# Mutating a minibinder against an ECF sigma factor

The target was an RNA polymerase sigma-70 factor of the ECF subfamily, from Verrucomicrobiota.

Target sequence: MDAREFEQIVDAFYRDLYRFALSLTRNPDDASDLTQQTFATFAQKQDDLRDRARCKSWLFTTLYRDFLRQGARLQKIVAMEPETLEIHAPPVAATGSASAEHREILDILLGLEEPHRAVLSLFYLEDYSYKDIAAILDIPLGTVMSRIARAKEALRAAMKSSAG

Starting binder: MLKRLEELKEKYKDNSDDIDPEEAYIKVLVAFIIYEYWKEQGIIDDNDKSFKKRLEKYFDRLEELLS

A model of the two together, with the target as the first chain:
């Protein structure tokens, strides 16, 4: 793959990968580093990739694998500075009852543990199928289905409580 | 987009016996909430078309199911 083709792949997928990395790391600098590392790995192994759709899936898979491998180091750093993302959570009062419901749902999404965040990001934000998510994250299909089902139960409860 | 979401919420309530609109509505709702959060945090802007286009597809699907 020449440099022009590589740049086109970066331009096409950088923002999607960055947002996925951000949902995993909850830290803009860590997300940027992880995304850049993923493209560096892609540049070294691109001979195996001929299809743009396979490139996207490969990039997400590689990013997640790199995230897990860095997890112990990143987990220590994140635990020391967990408030960094929350300190810049400004208010809120965009709209009344709709804003209150949306805030409750946002709190659920932000409070999920990493394995659920990964599944839900790929399902709701990247529109991947259960089968593709299972392949990207290297987990059983049933695990993907159960994590999504559990998240939907929590979201349904939040939707109904704010209707009162 | 907020007004569009609120209108679809009302139509969804009128059509509450169907499982497919509920799943489509949750997908729109989650994506919209995260999109607004990312805008507020400066992570995306109005020029980030890829996620906004995906969100619009979710809206279109929900409207199709509720029509």
């Amino acid at each position: 793959m020449d440099a022009r083709e590589f740049e086109q792949i970066v331009d096409a997928f950088y923002r999607d990968l960055y947002r996925f990395a951000l949902s995993l790391t909850r830290n803009p600098d860590d997300a940027s580093d992880l995304t850049q590392q993923t493209f560096a790995t892609f540049a070294q192994k691109q001979d195996d990739l001929r299809d743009r759709a396979r490139c996207k899936s490969w990039l997400f898979t590689t990013l997640y694998r790199d995230f897990l491998r860095q997890g112990a180091r990143l987990q220590k750093i994140v635990a020391m500075e967990p408030e960094t993302l929350e300190i810049h959570a400004p208010p809120v009062a965009a709209t009344g009852s709709a804003s209150a419901e949306h805030r409750e749902i946002l709190d659920i999404l932000l409070g999920l543990e990493e394995p659920h965040r990964a599944v839900l990001s790929l399902f709701y934000l990247e529109d991947y199928s259960y089968k593709d998510i299972a392949a990207i994250l290297d987990i059983p299909l049933g695990t993907v289905m159960s994590r999504i089902a559990r998240a939907k139960e929590a979201l349904r409860a939040a939707m109904k409580s704010s209707a009162g | 987009m907020l007004k569009r979401l609120e209108e679809l919420k009302e139509k969804y309530k009128d059509n509450s016996d169907d499982i497919d609109p509920e799943e489509a509505y949750i997908k729109v709702l989650v994506a919209f909430i995260i999109y607004e959060y990312w805008k507020e945090q400066g992570i995306i802007d109005d020029n980030d078309k890829s996620f906004k286009k995906r969100l619009e597809k979710y809206f279109d699907r929900l409207e199709e199911l509720l029509s």

All structures and binding outcomes here were computed predictions, not experimental measurements.

## Round 1: K9Y

Predicted affinity fell sharply with K9Y. Lys9, in the binder's first helix, had formed a salt bridge with target Glu101, which neutral tyrosine could not replace. The variant could not be placed reliably, so the cause remained uncertain.

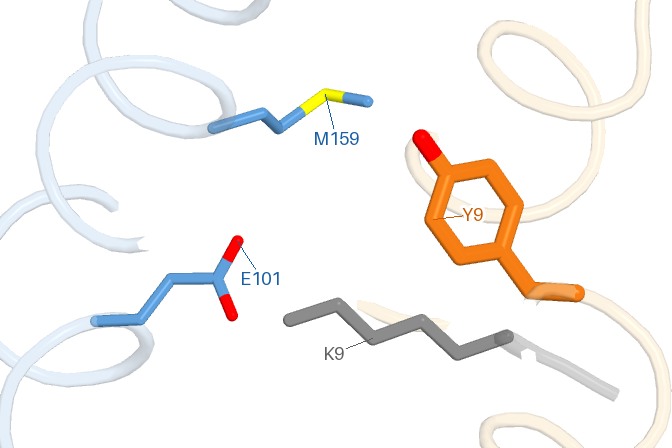
K9Y overlaid on the earlier pose, with the old side chain gray, the new one orange, and target Glu101 and Met159 blue. Throughout, dashed lines are the polar contacts of just the one model drawn; only those that persist from model to model count as bonds in the text.

## Round 2: I26M

I26M left predicted binding unchanged. In the binder's second helix, Ile26 had packed against target Tyr124, Lys152 and Met159. The longer methionine gave up Tyr124 but reached Leu155 and Arg156, apparently an even trade, and was not kept.

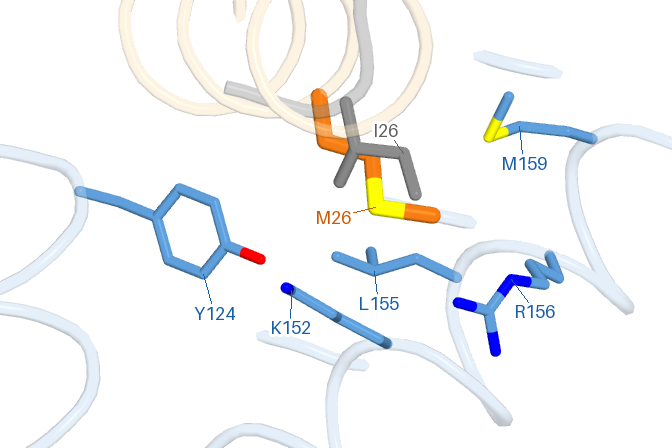
I26M among target Tyr124, Lys152, Leu155, Arg156 and Met159.

## Round 3: E23D

E23D was expected to enhance affinity and became the best design so far. Both acids at this second-helix position formed a salt bridge with target Lys152. The shorter aspartate may have held that pairing with less flexibility, though the contacts gave no clear explanation.

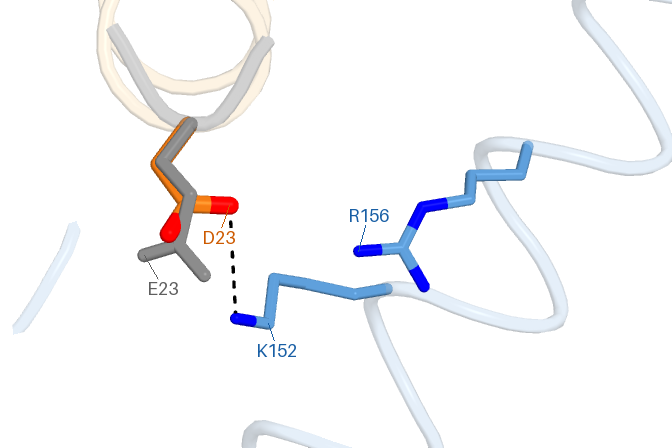
E23D beside target Lys152 and Arg156.

## Round 4: S50K

S50K brought a predicted loss. Ser50, in the binder's third helix, had hydrogen-bonded to target Asp16. Lysine formed a salt bridge there but also approached target Lys56, while binder Arg54 lost its own bridge to Asp16. Crowding of positive charges may have outweighed the new pair.

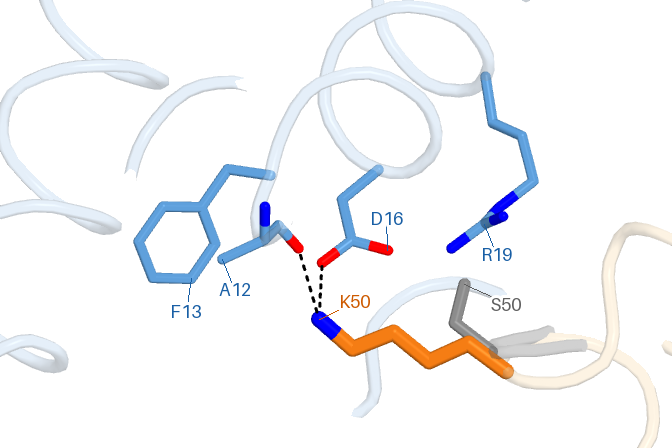
S50K near target Ala12, Asp16 and Arg19.

## Round 5: P21V + N47S + R54L

Predicted affinity rose with P21V + N47S + R54L, and the trio became the best design so far. Binder position 21 had no lasting target contact either way, and loop position 47 only grazed target Arg15.

The main contact change was in the third helix. Arg54 had formed salt bridges with target Asp16 and Glu126 but sat near target Lys56; leucine instead packed against target Leu125 and Asp127. Nonpolar packing without that repulsion may have helped, but no mutation was isolated.

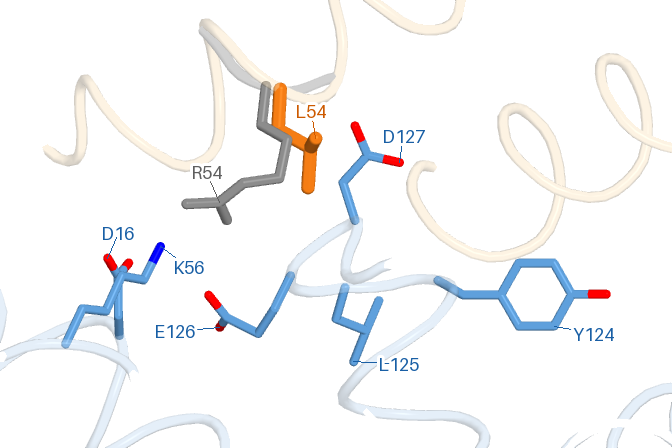
R54L with target Asp16, Lys56, Leu125, Glu126 and Asp127.

## Round 6: W38Y + F51L

Predicted binding held steady with W38Y + F51L, which was not adopted. Binder Trp38 and Phe51 had both packed against target Arg19 and Leu125. Their smaller replacements kept Arg19 and lost Leu125, while Tyr38 reached target Leu22, suggesting an adaptable patch.

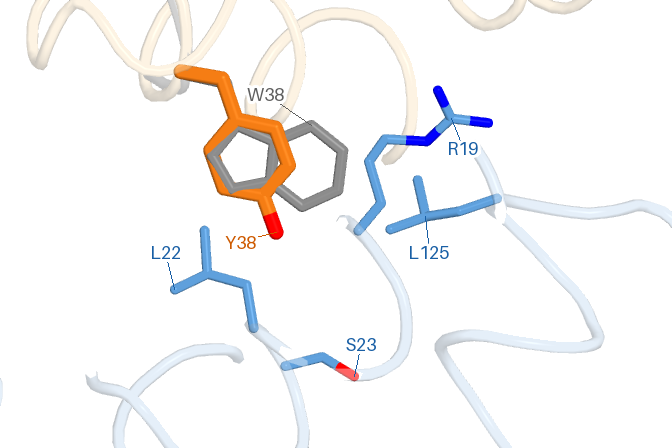
W38Y near target Arg19, Leu22 and Leu125.

## Round 7: E22R + Y25E + K57R

E22R + Y25E + K57R was predicted to destabilize the complex. Binder Glu22's salt bridge with target Arg156 became a meeting of like charges, and binder position 25 now presented an acid to nonpolar target Met159. Either could have hurt. Binder Arg57 preserved the lysine's salt bridge with target Asp127.

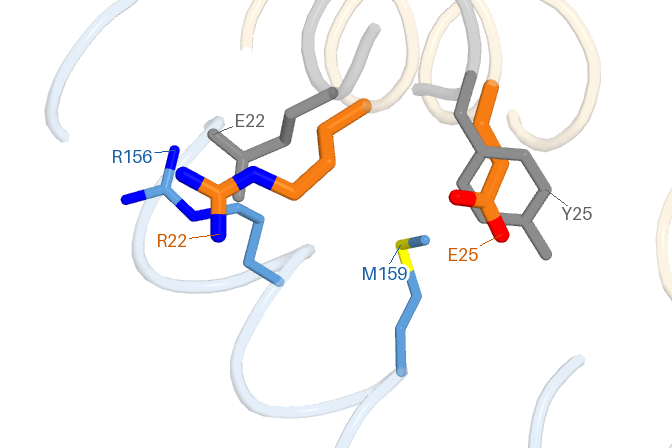
E22R + Y25E facing target Arg156 and Met159.

## Round 8: L5M + V30I + F51D

Predicted affinity dropped with L5M + V30I + F51D. Binder position 5 lost a glancing contact with target His102, while Ile30 kept target Leu109 and Tyr124 and added Leu155. Binder Asp51 traded phenylalanine's packing for a salt bridge with target Arg19, as binder Asp48 lost its bridge to that residue. Competing acids or crowding at position 30 were possible causes.

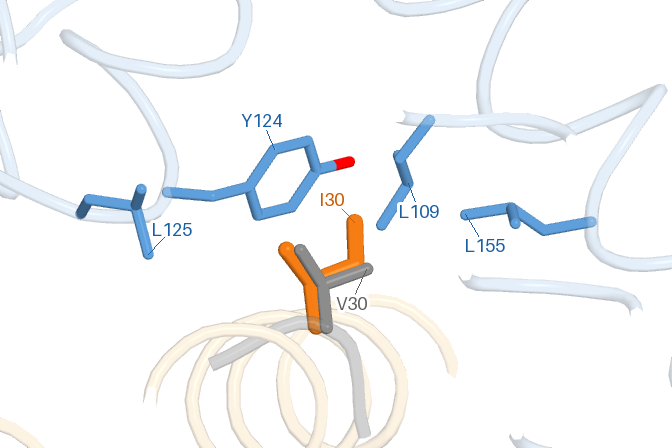
V30I among target Leu109, Tyr124, Leu125 and Leu155.

## Round 9: I33V

I33V made no appreciable difference to predicted binding and was set aside. In the binder's second helix, valine touched target His102, Ile105 and Leu106 just as isoleucine had, so the extra methyl group seemed dispensable.

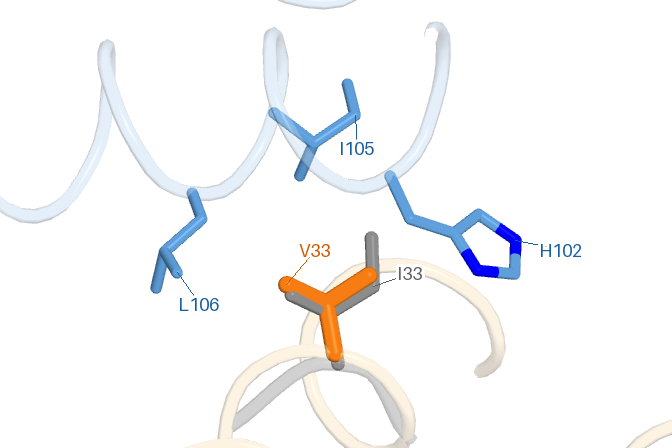
I33V against target His102, Ile105 and Leu106.

## Round 10: Y37H

Predicted binding was unchanged by Y37H, so tyrosine stayed. One turn further along that binder helix, histidine preserved the packing against target Leu106 and Leu110. A smaller ring apparently covered these leucines adequately.

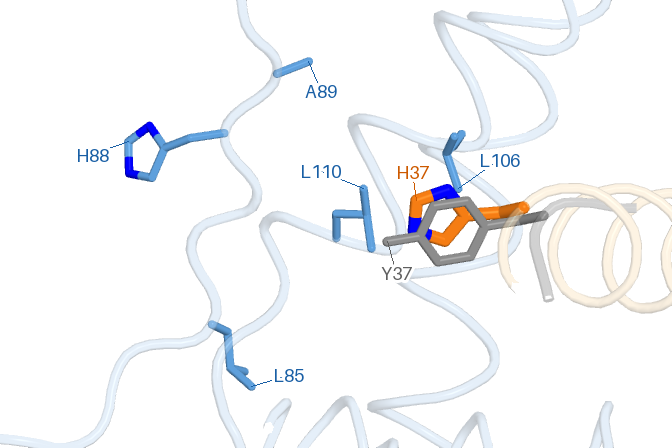
Y37H beside target Leu106 and Leu110.

## Round 11: K27W

K27W was expected to reduce affinity. Lys27, in the binder's second helix, had both packed against target Phe123 and Tyr124 and paired with Asp127. Tryptophan kept the packing and hydrogen-bonded to the Phe123 backbone, but the salt bridge vanished and binder Tyr58's hydrogen bonds shifted. Lysine's long chain and charged tip seemed the better match.

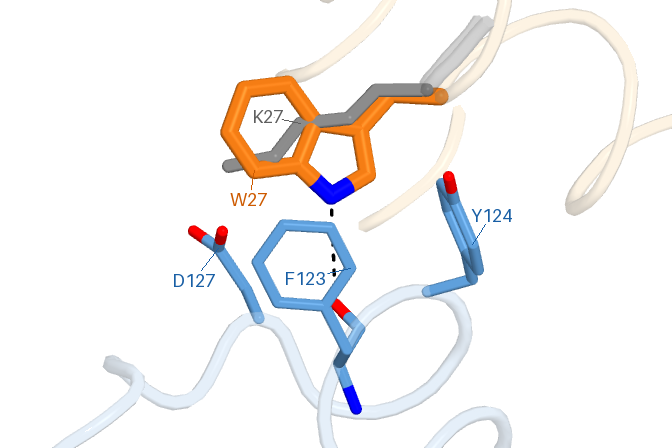
K27W with target Phe123, Tyr124 and Asp127.

## Round 12: E22V + I43Y + Y58H

E22V + I43Y + Y58H was neutral for predicted affinity and was not kept. Binder Val22 still touched target Arg156, without the salt bridge. In the third helix, His58 kept a hydrogen bond to the target Tyr124 backbone but lost tyrosine's packing there and its other hydrogen bonds. Binder loop residue Tyr43 retained target Leu22, adding Pro28 and a backbone hydrogen bond to Tyr18. Gains and losses may have cancelled.

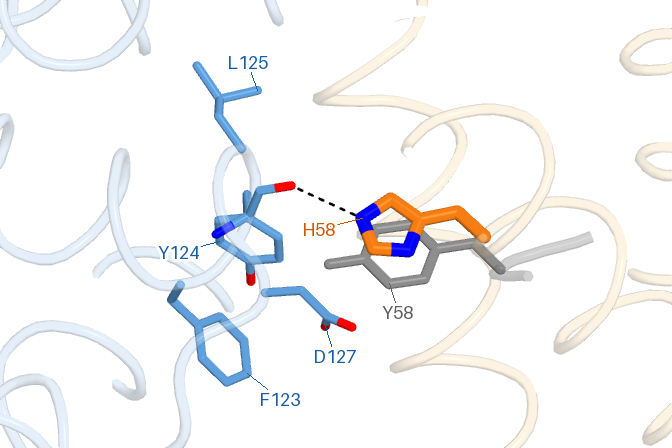
Y58H near target Phe123, Tyr124 and Asp127.

## Round 13: E6D + F51A

Predicted affinity stayed level with E6D + F51A, and neither was retained. Binder position 6 made no persistent target contact with either acid. Binder Ala51 kept target Arg19 but lost Leu125, while binder Tyr35 picked up both, perhaps compensating for the missing ring.

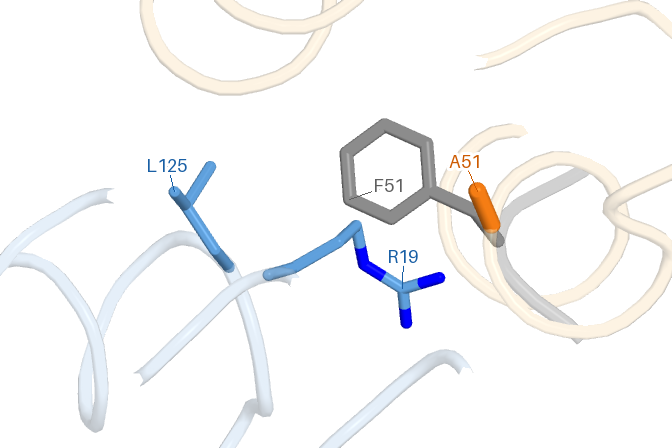
F51A beside target Arg19 and Leu125.

## Round 14: L5Y + I33W + E40R

L5Y + I33W + E40R gave a predicted loss. Binder Tyr5 gained a hydrogen bond to target Glu101, and Arg40 merely brushed target His102. Binder Trp33 kept His102 but lost target Ile105 and Leu106, and neighboring Phe32 also lost His102. Tryptophan was plausibly too bulky, although it was not tested alone.

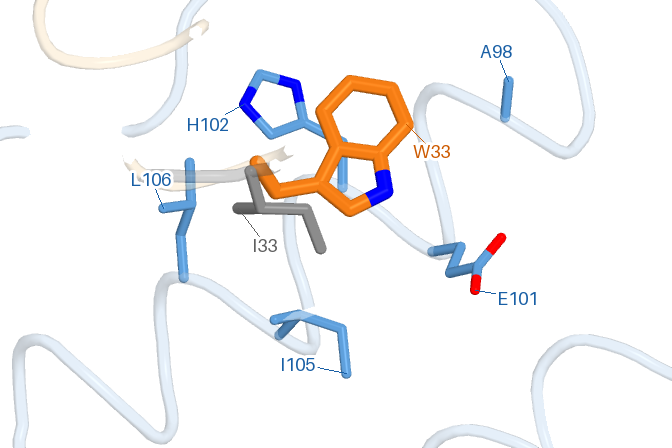
I33W near target His102, Ile105 and Leu106.

## Round 15: F51L

F51L alone left predicted binding unchanged and was not adopted. Binder Leu51 kept target Arg19 and lost Leu125, as in round 6, again suggesting that the third helix did not need a ring here.

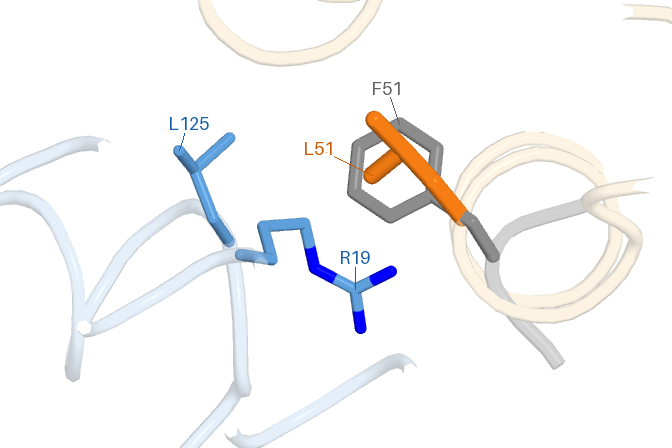
F51L next to target Arg19 and Leu125.

## Round 16: L54F

L54F produced neither a predicted gain nor a loss, so leucine stayed. Binder Phe54 added target Arg19 and Glu126 to the contacts with Leu125 and Asp127. However, binder Trp38 lost Leu125 and binder Asp48 lost its salt bridge to Arg19, so the ring seemed mainly to redistribute contacts.

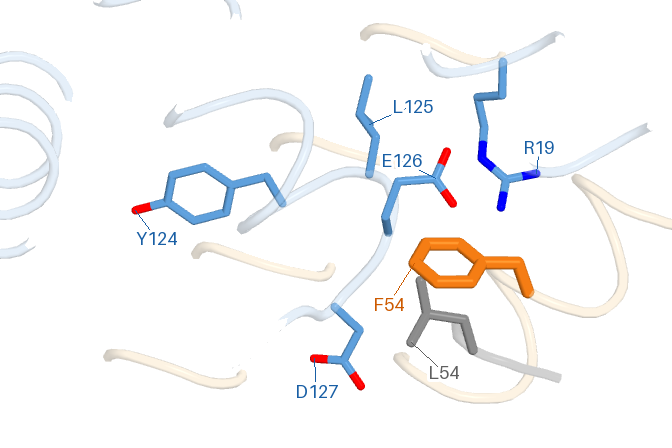
L54F among target Arg19, Leu125, Glu126 and Asp127.

## Round 17: I26M + I43Y

Predicted binding was improved by I26M + I43Y, which became the best design so far. Binder Met26 again exchanged target Tyr124 for Leu155 and Arg156, keeping Lys152 and Met159. Binder Tyr43 again added target Pro28 and a backbone hydrogen bond to Tyr18, keeping Leu22.

Both mutations had appeared in neutral variants, I26M on an earlier design and I43Y with other changes. Broader packing at separate sites may have helped, but the credit could not be divided.

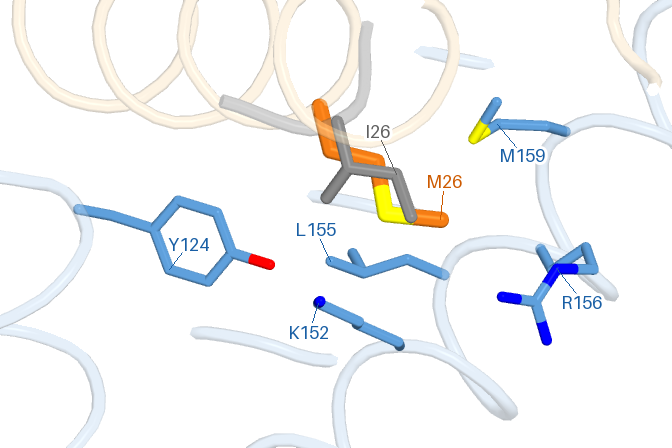
I26M with target Tyr124, Lys152, Leu155, Arg156 and Met159.

## Round 18: E40D + L54I

E40D + L54I did not shift predicted affinity and was not kept. Binder Glu40 now hydrogen-bonded to the backbone of target loop residue Thr95, a contact the shorter aspartate lost. At binder position 54, isoleucine packed against target Glu126 instead of Leu125. Binder Asp48 regained its salt bridge with target Arg19, possibly offsetting the losses.

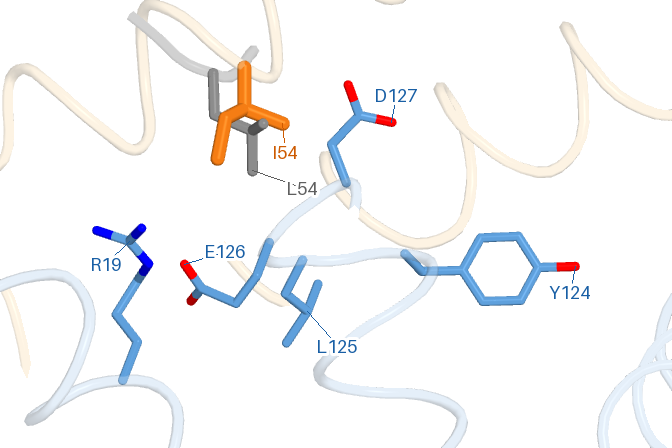
L54I near target Arg19, Leu125 and Glu126.

## Round 19: Y37P

Y37P was predicted to destabilize the complex severely. Binder Tyr37's packing against target Leu106 and Leu110 disappeared, leaving proline just skimming target Pro91. Proline lacks the backbone NH needed for helical hydrogen bonding, so it may also have distorted the second helix.

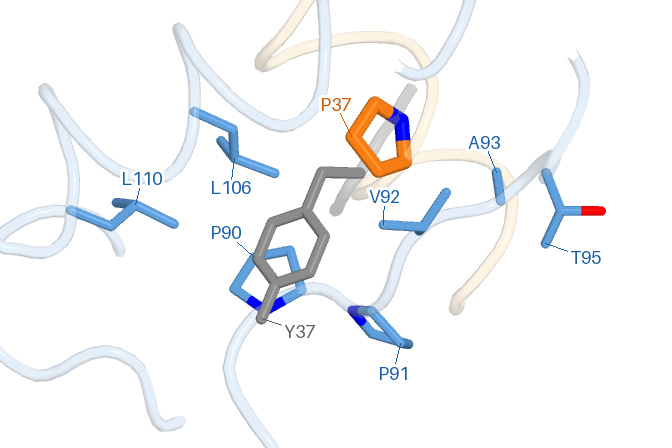
Y37P with target Pro91, Leu106 and Leu110.

## What the predictions favor against this target

The overall best came from round 17 and carried P21V + E23D + I26M + I43Y + N47S + R54L. Its interface was modelled confidently, and its predicted binding was far better than the starting binder's.

Final binder: MLKRLEELKEKYKDNSDDIDVEDAYMKVLVAFIIYEYWKEQGYIDDSDKSFKKLLEKYFDRLEELLS

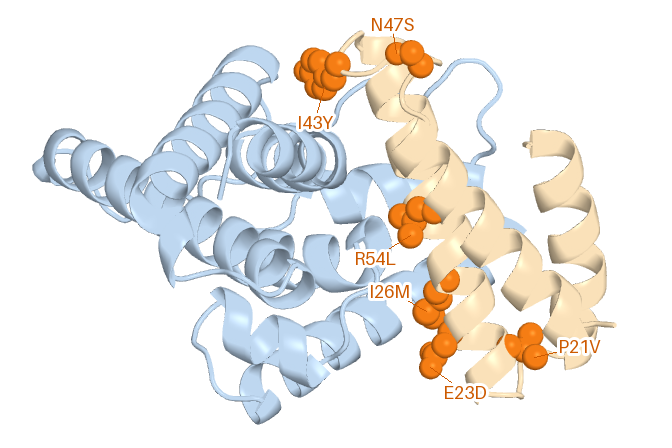
The final complex, with the target pale blue, the binder pale orange and the mutated side chains as orange spheres.

The predictions favored a largely nonpolar face on the binder's second helix. Met26, Leu29, Val30, Ile33, Ile34 and Tyr37 covered target Ile105, Leu106, Leu109, Leu110, Tyr124, Leu125, Leu155 and Met159. Binder position 33 suited isoleucine or valine, and position 37 suited tyrosine or histidine.

Around that core, they favored complementary charges: binder Lys9 with target Glu101, Lys27 with target Asp127, Asp23 with target Lys152 and, less certainly, Glu22 with target Arg156. The best design also used binder Tyr43 against target Leu22 and Pro28, a small polar Ser50 by target Asp16, and nonpolar Leu54 against target Leu125. Binder positions 51 and 54 tolerated several nonpolar side chains.

The predictions argued against proline at binder position 37, tyrosine at 9, tryptophan at 27 and lysine at 50. With less certainty, because they appeared only in combinations, they also disfavored tryptophan at 33, arginine at 22 and acids at 25 or 51.